The starting design is an antibody Fv that finds no settled position on its target, a helix-turn-helix domain protein from Clostridia. Every structure and outcome here is computed, with each design judged at its predicted interface, and none is measured.

Target: MLEDRLRKAREARGWTQSQLAAKLNVSDATISRYEKGLRYPDIETLKRLALVLETSVDYLVGEKPDDPDEKLPPEARRCLEEFRSFLRHKYLSKD

Starting design: VH: EVQLVESGGGLVQPGGSLRLSCAASGFTSSEYRDHWVRQAPGKGLEWVASIAVLLDNTYYADSVKGRFTISADTSKNTAYLQMNSLRAEDTAVYYCARSEIGKPIAYWGQGTLVTVSS VL: DIQMTQSPSSLSASVGDRVTITCRASQSVYSRLAWYQQKPGKAPKLLIYSATSLQSGVPSRFSGSRSGTDFTLTISSLQPEDFATYYCQQSFKYPSTFGQGTKVEIK

Co-folded model of the target and the binder:
């Protein structure tokens, strides 16, 4: 979701909401509303957010999952990796 | 054809200063970030500093904060690294590098050697 | 700061071998992970960007994968020109950080 990804991208830059607002020439309240999901930026504002935060519109809008396996329990992640290794060995490796 | 060329490396005594230059040519976009990355003899890569003039921001590695200053002159397509209070551990090959904003470094110069020794 | 722990530190392999190098981030860097190849006396060369995407002009025997904070560079069939040191780099959070490097030696 935009609100969480915007906040994470801003925090990765080390900026407060006020600092991000200043870079976009908008109010602090505008950034706060975006991060709370109370207002959605238009496409031009999304492009500027992506540029300023050094990320992509795709990331901000959540088009691609961050890591599709991230929410799985650790044992399920291990099972997936073991299965991937099996498939790579069976179909991609050769001796 | 794109190119990055470093200059200004050399031998300097501890506590001394040196200024590196990075001349860029052939690039057409203004949405880029210039970086300095160094490599001590026989060691790995260490990111040192970066600047995006378009975004009016700079960042530094903790090991160089307060001693090094990255800057750029867009009219000359040139980035600079001012290195003050140099120490023996700053001895390295210094690479100039460029990324598109939001993307990894894709362009590298060939490096310039800085030796800090008595 | 985000630490990138790369393994192994070195390896020896024969031409034709499948080589795997891993890089683990101390916290999520999302897909903001790149792989570089560096030959002695030369500047690094970008191989993989965004964790899995092959840079233009890089042979298809190179591939990248991600599982959470674990990243892998694979060379499916090692060639003599692949003798080099390989580095991962995260660019999600400043300061940007590299792994320690993996030296690949051809037997």
């Amino acid at each position: 979701m935009l609100e969480d990804r915007l906040r994470k991208a801003r925090e990765a830059r080390g900026w407060t909401q006020s600092q991000l607002a200043a870079k976009l020439n908008v109010s602090d309240a505008t950034i706060s509303r975006y991060e709370k999901g109370l207002r959605y930026p238009d496409i031009e504002t999304l492009k500027r957010l992506a540029l300023v935060l050094e990320t992509s519109v795709d990331y901000l809008v959540g088009e691609k999952p961050d890591d599709p396996d991230e929410k799985l329990p650790p044992e399920a992640r291990r099972c997936l990796e073991e299965f991937r290794s099996f498939l790579r060995h069976k179909y991609l490796s050769k001796d | 054809e794109v190119q990055l060329v470093e200059s200004g490396g050399g031998l300097v005594q501890p506590g001394g200063s040196l200024r590196l230059s990075c001349a860029a040519s052939g690039f057409t976009s203004s949405e880029y970030r210039d970086h300095w990355v160094r490599q001590a003899p026989g060691k790995g890569l260490e990111w040192v500093a970066s600047i995006a003039v378009l975004l009016d921001n700079t960042y530094y590695a903790d090991s160089v904060k307060g001693r090094f200053t990255i800057s750029a002159d867009t009219s000359k397509n040139t980035a600079y690294l001012q290195m003050n209070s140099l120490r023996a551990e700053d001895t390295a090959v210094y690479y100039c590098a460029r990324s598109e904003i939001g993307k990894p470094i894709a362009y590298w110069g060939q490096g310039t050697l800085v030796t800090v020794s008595s | 700061d985000i630490q990138m722990t790369q393994s192994p530190s070195s390896l020896s392999a024969s031409v034709g071998d499948r080589v795997t190098i891993t890089c683990r981030a101390s916290q999520s860097v999302y897909s903001r992970l790149a792989w570089y190849q560096q030959k002695p006396g030369k500047a690094p060369k970008l191989l993989i960007y965004s964790a899995t995407s092959l840079q233009s002009g890089v042979p298809s025997r190179f591939s990248g994968s991600r599982s959470g904070t674990d990243f892998t560079l694979t060379i499916s069939s090692l060639q003599p020109e692949d003798f080099a040191t390989y580095y991962c780099q995260q660019s999600f959070k400043y300061p940007s950080t590299f792994g320690q490097g993996t030296k690949v030696e051809i037997k």

Numbering is sequential along each chain, and HC and LC mark the binder's heavy and light chains. Each variant is built on the current lead and compared with it.

HC N57E is predicted to be harmful. It puts a negative charge in place of a neutral amide in CDR-H2, but neither version docks reliably, so no contact explains the loss.

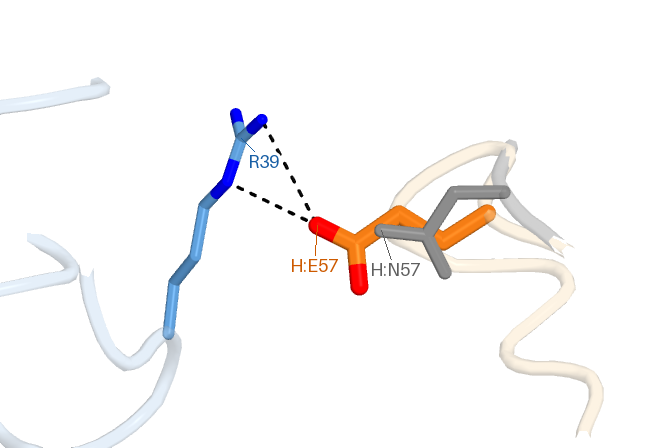
HC N57E near target R39, with the old side chain gray, the new one orange and the target blue. Here and below, any dashes link polar atoms that lie close in one sampled model; a bond that most other predictions lack is treated as absent in the text.

HC L55M is predicted to impair binding. This CDR-H2 position stays hydrophobic and becomes more flexible, while the pose remains too uncertain to interpret.

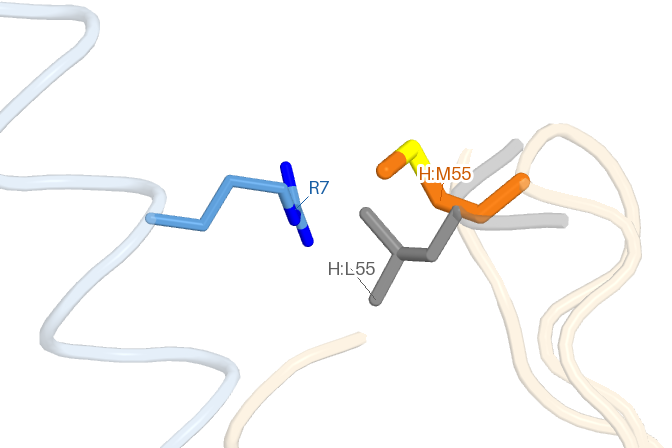
HC L55M near target R7.

LC F92L + K93S + Y94F is predicted to be deleterious. CDR-L3 gives up a ring, a positive charge and a hydroxyl, and still finds no dependable site.

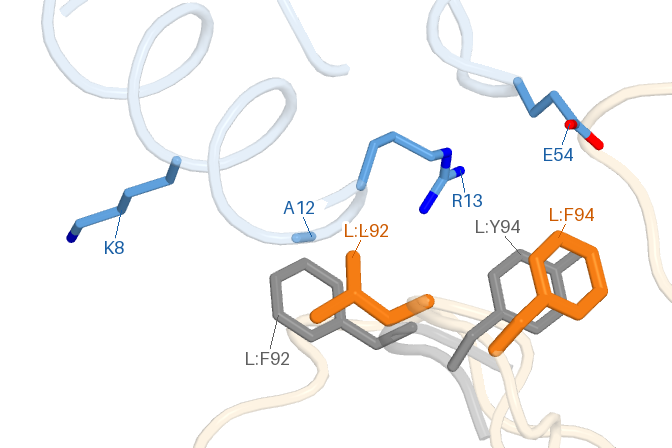
LC F92L and Y94F with target K8, A12, R13 and E54.

For LC Y30L + R32V, the predicted effect is harmful. Aliphatic side chains replace an aromatic and a charged one in CDR-L1, with no trustworthy contacts before or after.

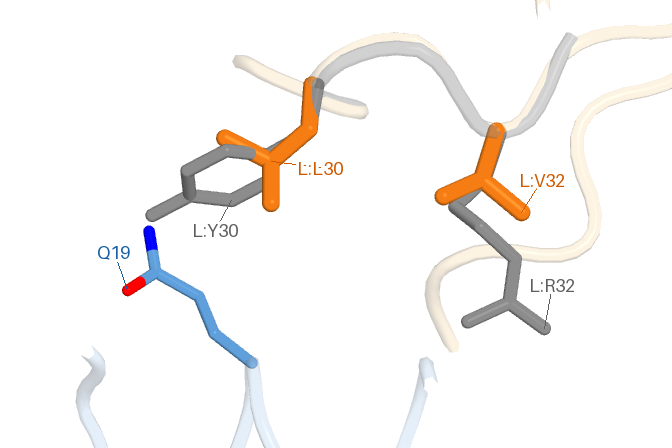
LC Y30L and R32V near target Q19.

HC S30D is predicted to impair binding. The added acid in CDR-H1 leaves the docking unresolved, and the starting design remains the current lead.

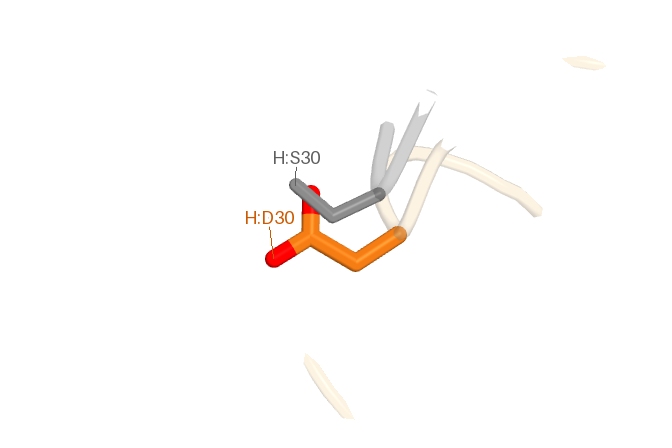
HC S30D, with no target residue close enough to draw.

HC E31R + LC Y94D is predicted to improve binding. A defined pose appears. In CDR-L3, LC D94 lies against target R13 and forms a salt bridge with it, while its backbone hydrogen-bonds to that of target A12. HC R31, a charge reversal in CDR-H1, only grazes target L51 and T55. Pairing an acid with the helical arginine is a plausible anchor, though neither mutation is tested alone. Both enter the current lead.

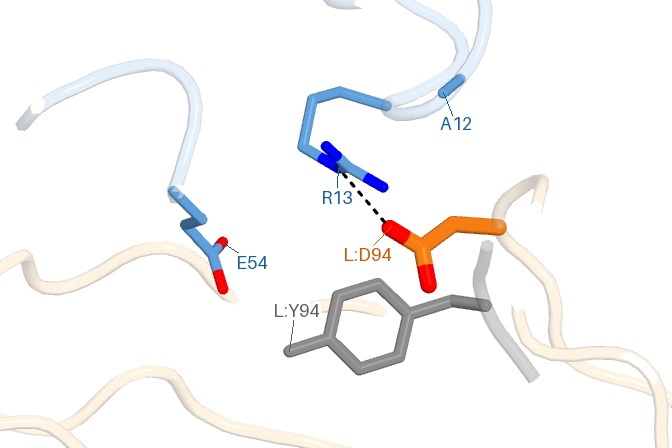
LC Y94D with target A12, R13 and E54.

HC I101T + HC G102S + LC S31G is predicted to be strongly deleterious. The pose becomes uncertain. In CDR-H3, HC I101 had rested on target E54, while HC G102 had no consistent partner and LC S31 only brushed target P68. Threonine offers less nonpolar surface than isoleucine, and moving glycines alters loop flexibility, so either could contribute.

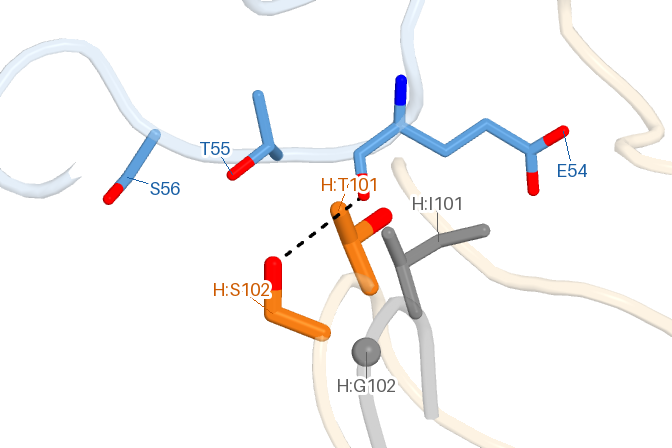
HC I101T and G102S with target E54, T55 and S56.

LC S31Y is predicted to improve binding greatly. Where serine skimmed target P68, this CDR-L1 tyrosine lies against K64 in the same target loop, probably because a ring suits lysine's long aliphatic stem. Its neighbors engage too: LC Y30 gains contact with target Y59 and K64, and LC S28 hydrogen-bonds to target D66. The gain comes despite losing the LC R66 salt bridge to target D67 and the packing of HC A52 on target E54 and LC D94 on target R13. The mutation joins the current lead.

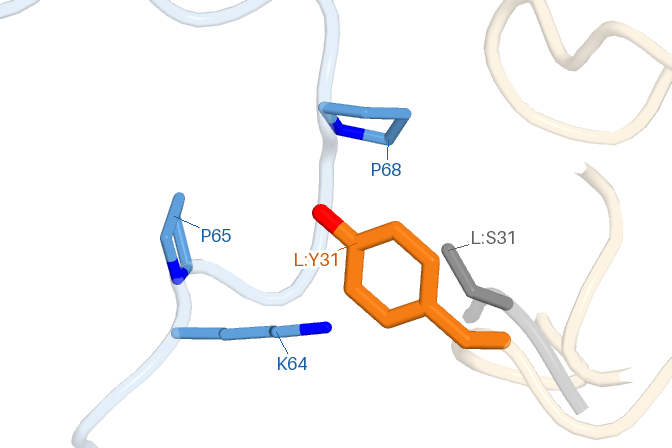
LC S31Y with target K64, P65 and P68.

HC R31K + LC Y30R is predicted to be very harmful. HC R31 had leaned on target L51, and LC Y30 had nestled among target Y59, K64 and D66. Now no reliable pose remains. Lysine preserves the HC charge, whereas the LC arginine removes a ring and brings positive charge near target K64, making it the likelier cause.

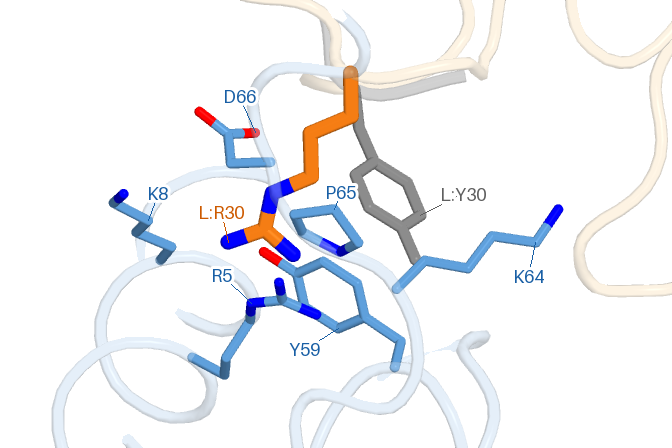
LC Y30R with target R5, K8, Y59, K64, P65 and D66.

HC R31E + LC Y31S + LC R32Q is predicted to impair binding severely. This reverses two earlier mutations, removing the residues that met target L51 and K64, and neutralizes LC R32, which lightly touched target E54 and T55. The docking loses definition, consistent with the value of LC Y31, though the other changes may share responsibility.

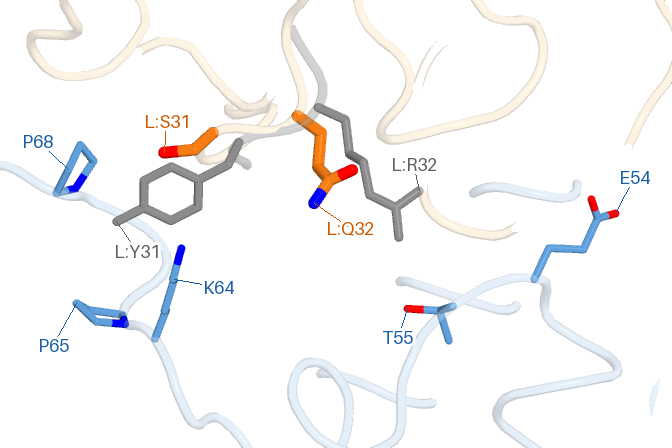
LC Y31S and R32Q with target E54, T55, K64, P65 and P68.

With HC D56E + HC Y59M + LC Y30N, the prediction is again highly deleterious. In CDR-H2, HC D56 had only a glancing contact with target K23, while HC Y59 lay against target R13 and E54 and hydrogen-bonded to the latter. The pose is no longer dependable. Methionine cannot replace that hydroxyl, and asparagine is probably too small to span target Y59, K64 and D66 as LC Y30 did.

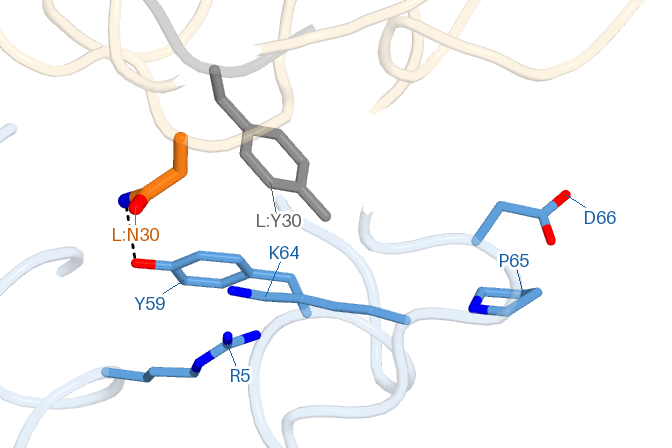
LC Y30N with target R5, Y59, K64, P65 and D66.

HC R31I + HC L55N + LC Y30F is predicted to do great harm. Both HC residues had touched target L51, with HC L55 also reaching target E54, and a polar asparagine is a poor match for that leucine. LC F30 keeps the ring but lacks the hydroxyl. Without a settled pose, these effects cannot be separated.

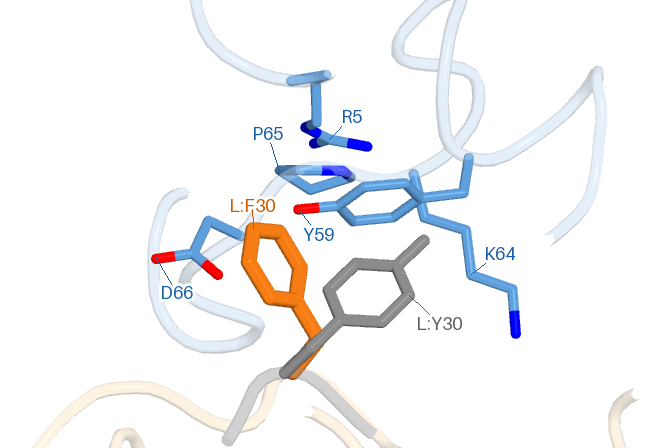
LC Y30F with target R5, Y59, K64, P65 and D66.

LC S28N is predicted to be strongly deleterious. Serine's hydrogen bond to target D66 disappears, and asparagine finds no lasting partner. The binder shifts: HC A52 regains target E54, but HC Y59 stops packing there and LC Y30 leaves target Y59 and K64. The small hydroxyl seems to help hold CDR-L1 in place in this pose.

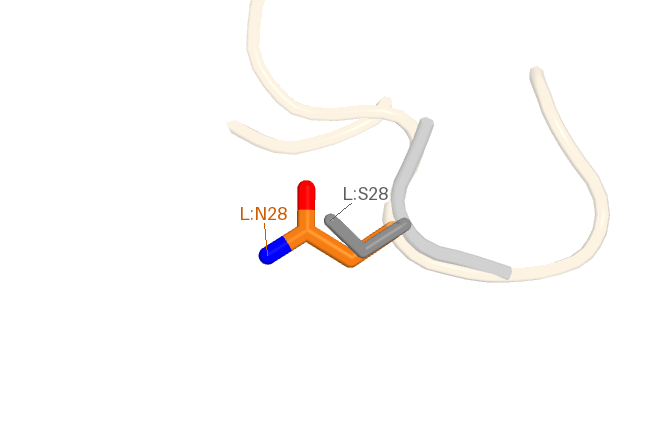
LC S28N, with no target residue close enough to draw.

HC S30D + HC Y59L + LC K93F is predicted to be beneficial. LC F93 contacts target A12 as lysine did, offering a nonpolar ring beside a basic helix. HC L59 gives up tyrosine's contacts with target R13 and E54, and HC D30, like the serine before it, has no steady partner.

The pose shifts, bringing HC I101 onto target L51, LC F92 onto target K8, and LC R32 into a hydrogen bond with the target E54 backbone. HC R33 no longer crowds the like charge of target R13, while HC N57 loses target W15 and K23. This reseating may explain the gain, but no single mutation can be credited. All three enter the current lead, including HC S30D, which was predicted to be harmful alone in the starting design.

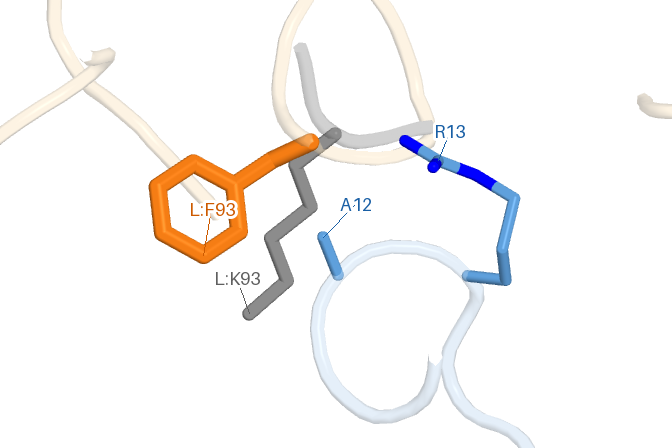
LC K93F with target A12 and R13.

HC L55I + LC F92R is predicted to impair binding sharply. Isoleucine retains leucine's contacts with target L51, V52 and E54. LC R92 keeps the backbone hydrogen bond to target R13 and adds a hydrogen bond to target Y59 and a salt bridge to target D66. However, phenylalanine's packing against target K8, A12 and Y59 is gone, and the pose moves. The new polar links apparently do not repay the loss of that ring.

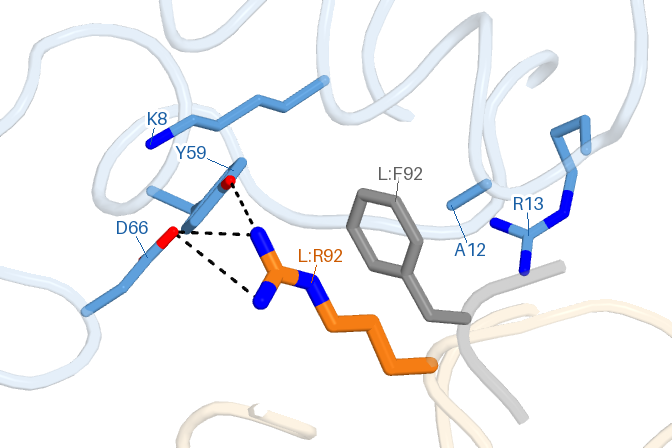
LC F92R with target K8, A12, R13, Y59 and D66.

LC Y30K + Y31H + F92R is predicted to be very harmful. LC Y30 had touched target Y59 and hydrogen-bonded to target R5 and the K64 backbone, LC Y31 had covered target K64, and LC F92 had bridged target K8, A12 and Y59. The binder no longer docks convincingly, plausibly because large rings give way to more polar, mostly positive side chains facing an already basic surface.

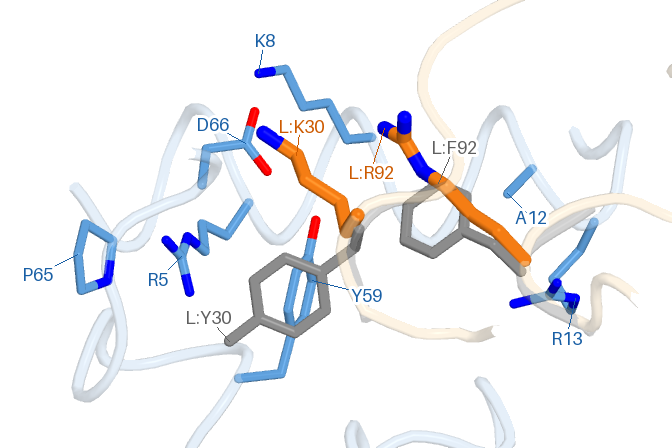
LC F92R and Y30K with target R5, K8, A12, R13, Y59, P65 and D66.

The best design overall carries HC S30D + E31R + Y59L and LC S31Y + K93F + Y94D. It has a confidently modelled interface and is predicted to bind far better than the start.

Final design: VH: EVQLVESGGGLVQPGGSLRLSCAASGFTSDRYRDHWVRQAPGKGLEWVASIAVLLDNTLYADSVKGRFTISADTSKNTAYLQMNSLRAEDTAVYYCARSEIGKPIAYWGQGTLVTVSS VL: DIQMTQSPSSLSASVGDRVTITCRASQSVYYRLAWYQQKPGKAPKLLIYSATSLQSGVPSRFSGSRSGTDFTLTISSLQPEDFATYYCQQSFFDPSTFGQGTKVEIK

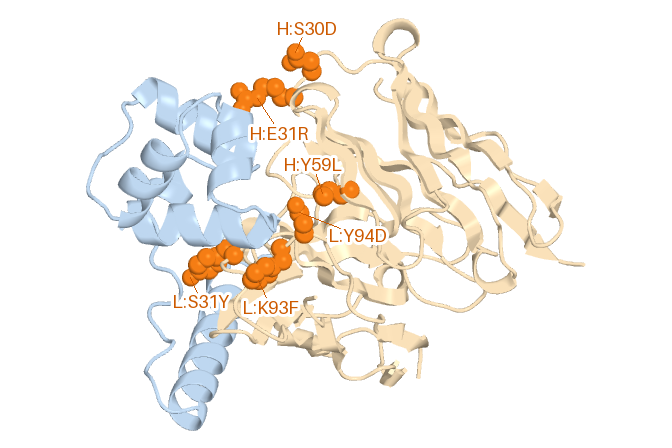
The final complex, with the target pale blue, the binder pale orange and the mutated side chains as orange spheres.

Against this target, the predictions favor aromatic LC side chains: tyrosines at 30 and 31 for target Y59 and K64, and phenylalanines at 92 and 93 around target K8 and A12. They favor an acid at LC 94 for target R13, and aliphatic residues at HC 55 and 101 for the patch around target L51. Arginines at HC 33 and LC 32 meet the side chain and backbone of target E54, respectively. At the rim, LC framework residues R66 and S67 hydrogen-bond to the target D66 backbone and target R77.

The predictions argue against asparagine at LC 28, basic residues at LC 30 or 92, and smaller polar residues at HC 55 or 101. Only LC S31Y and S28N are tested alone in a defined pose, so the other preferences are more tentative. In general, the models favor preserving aromatic packing over trading it for extra charge.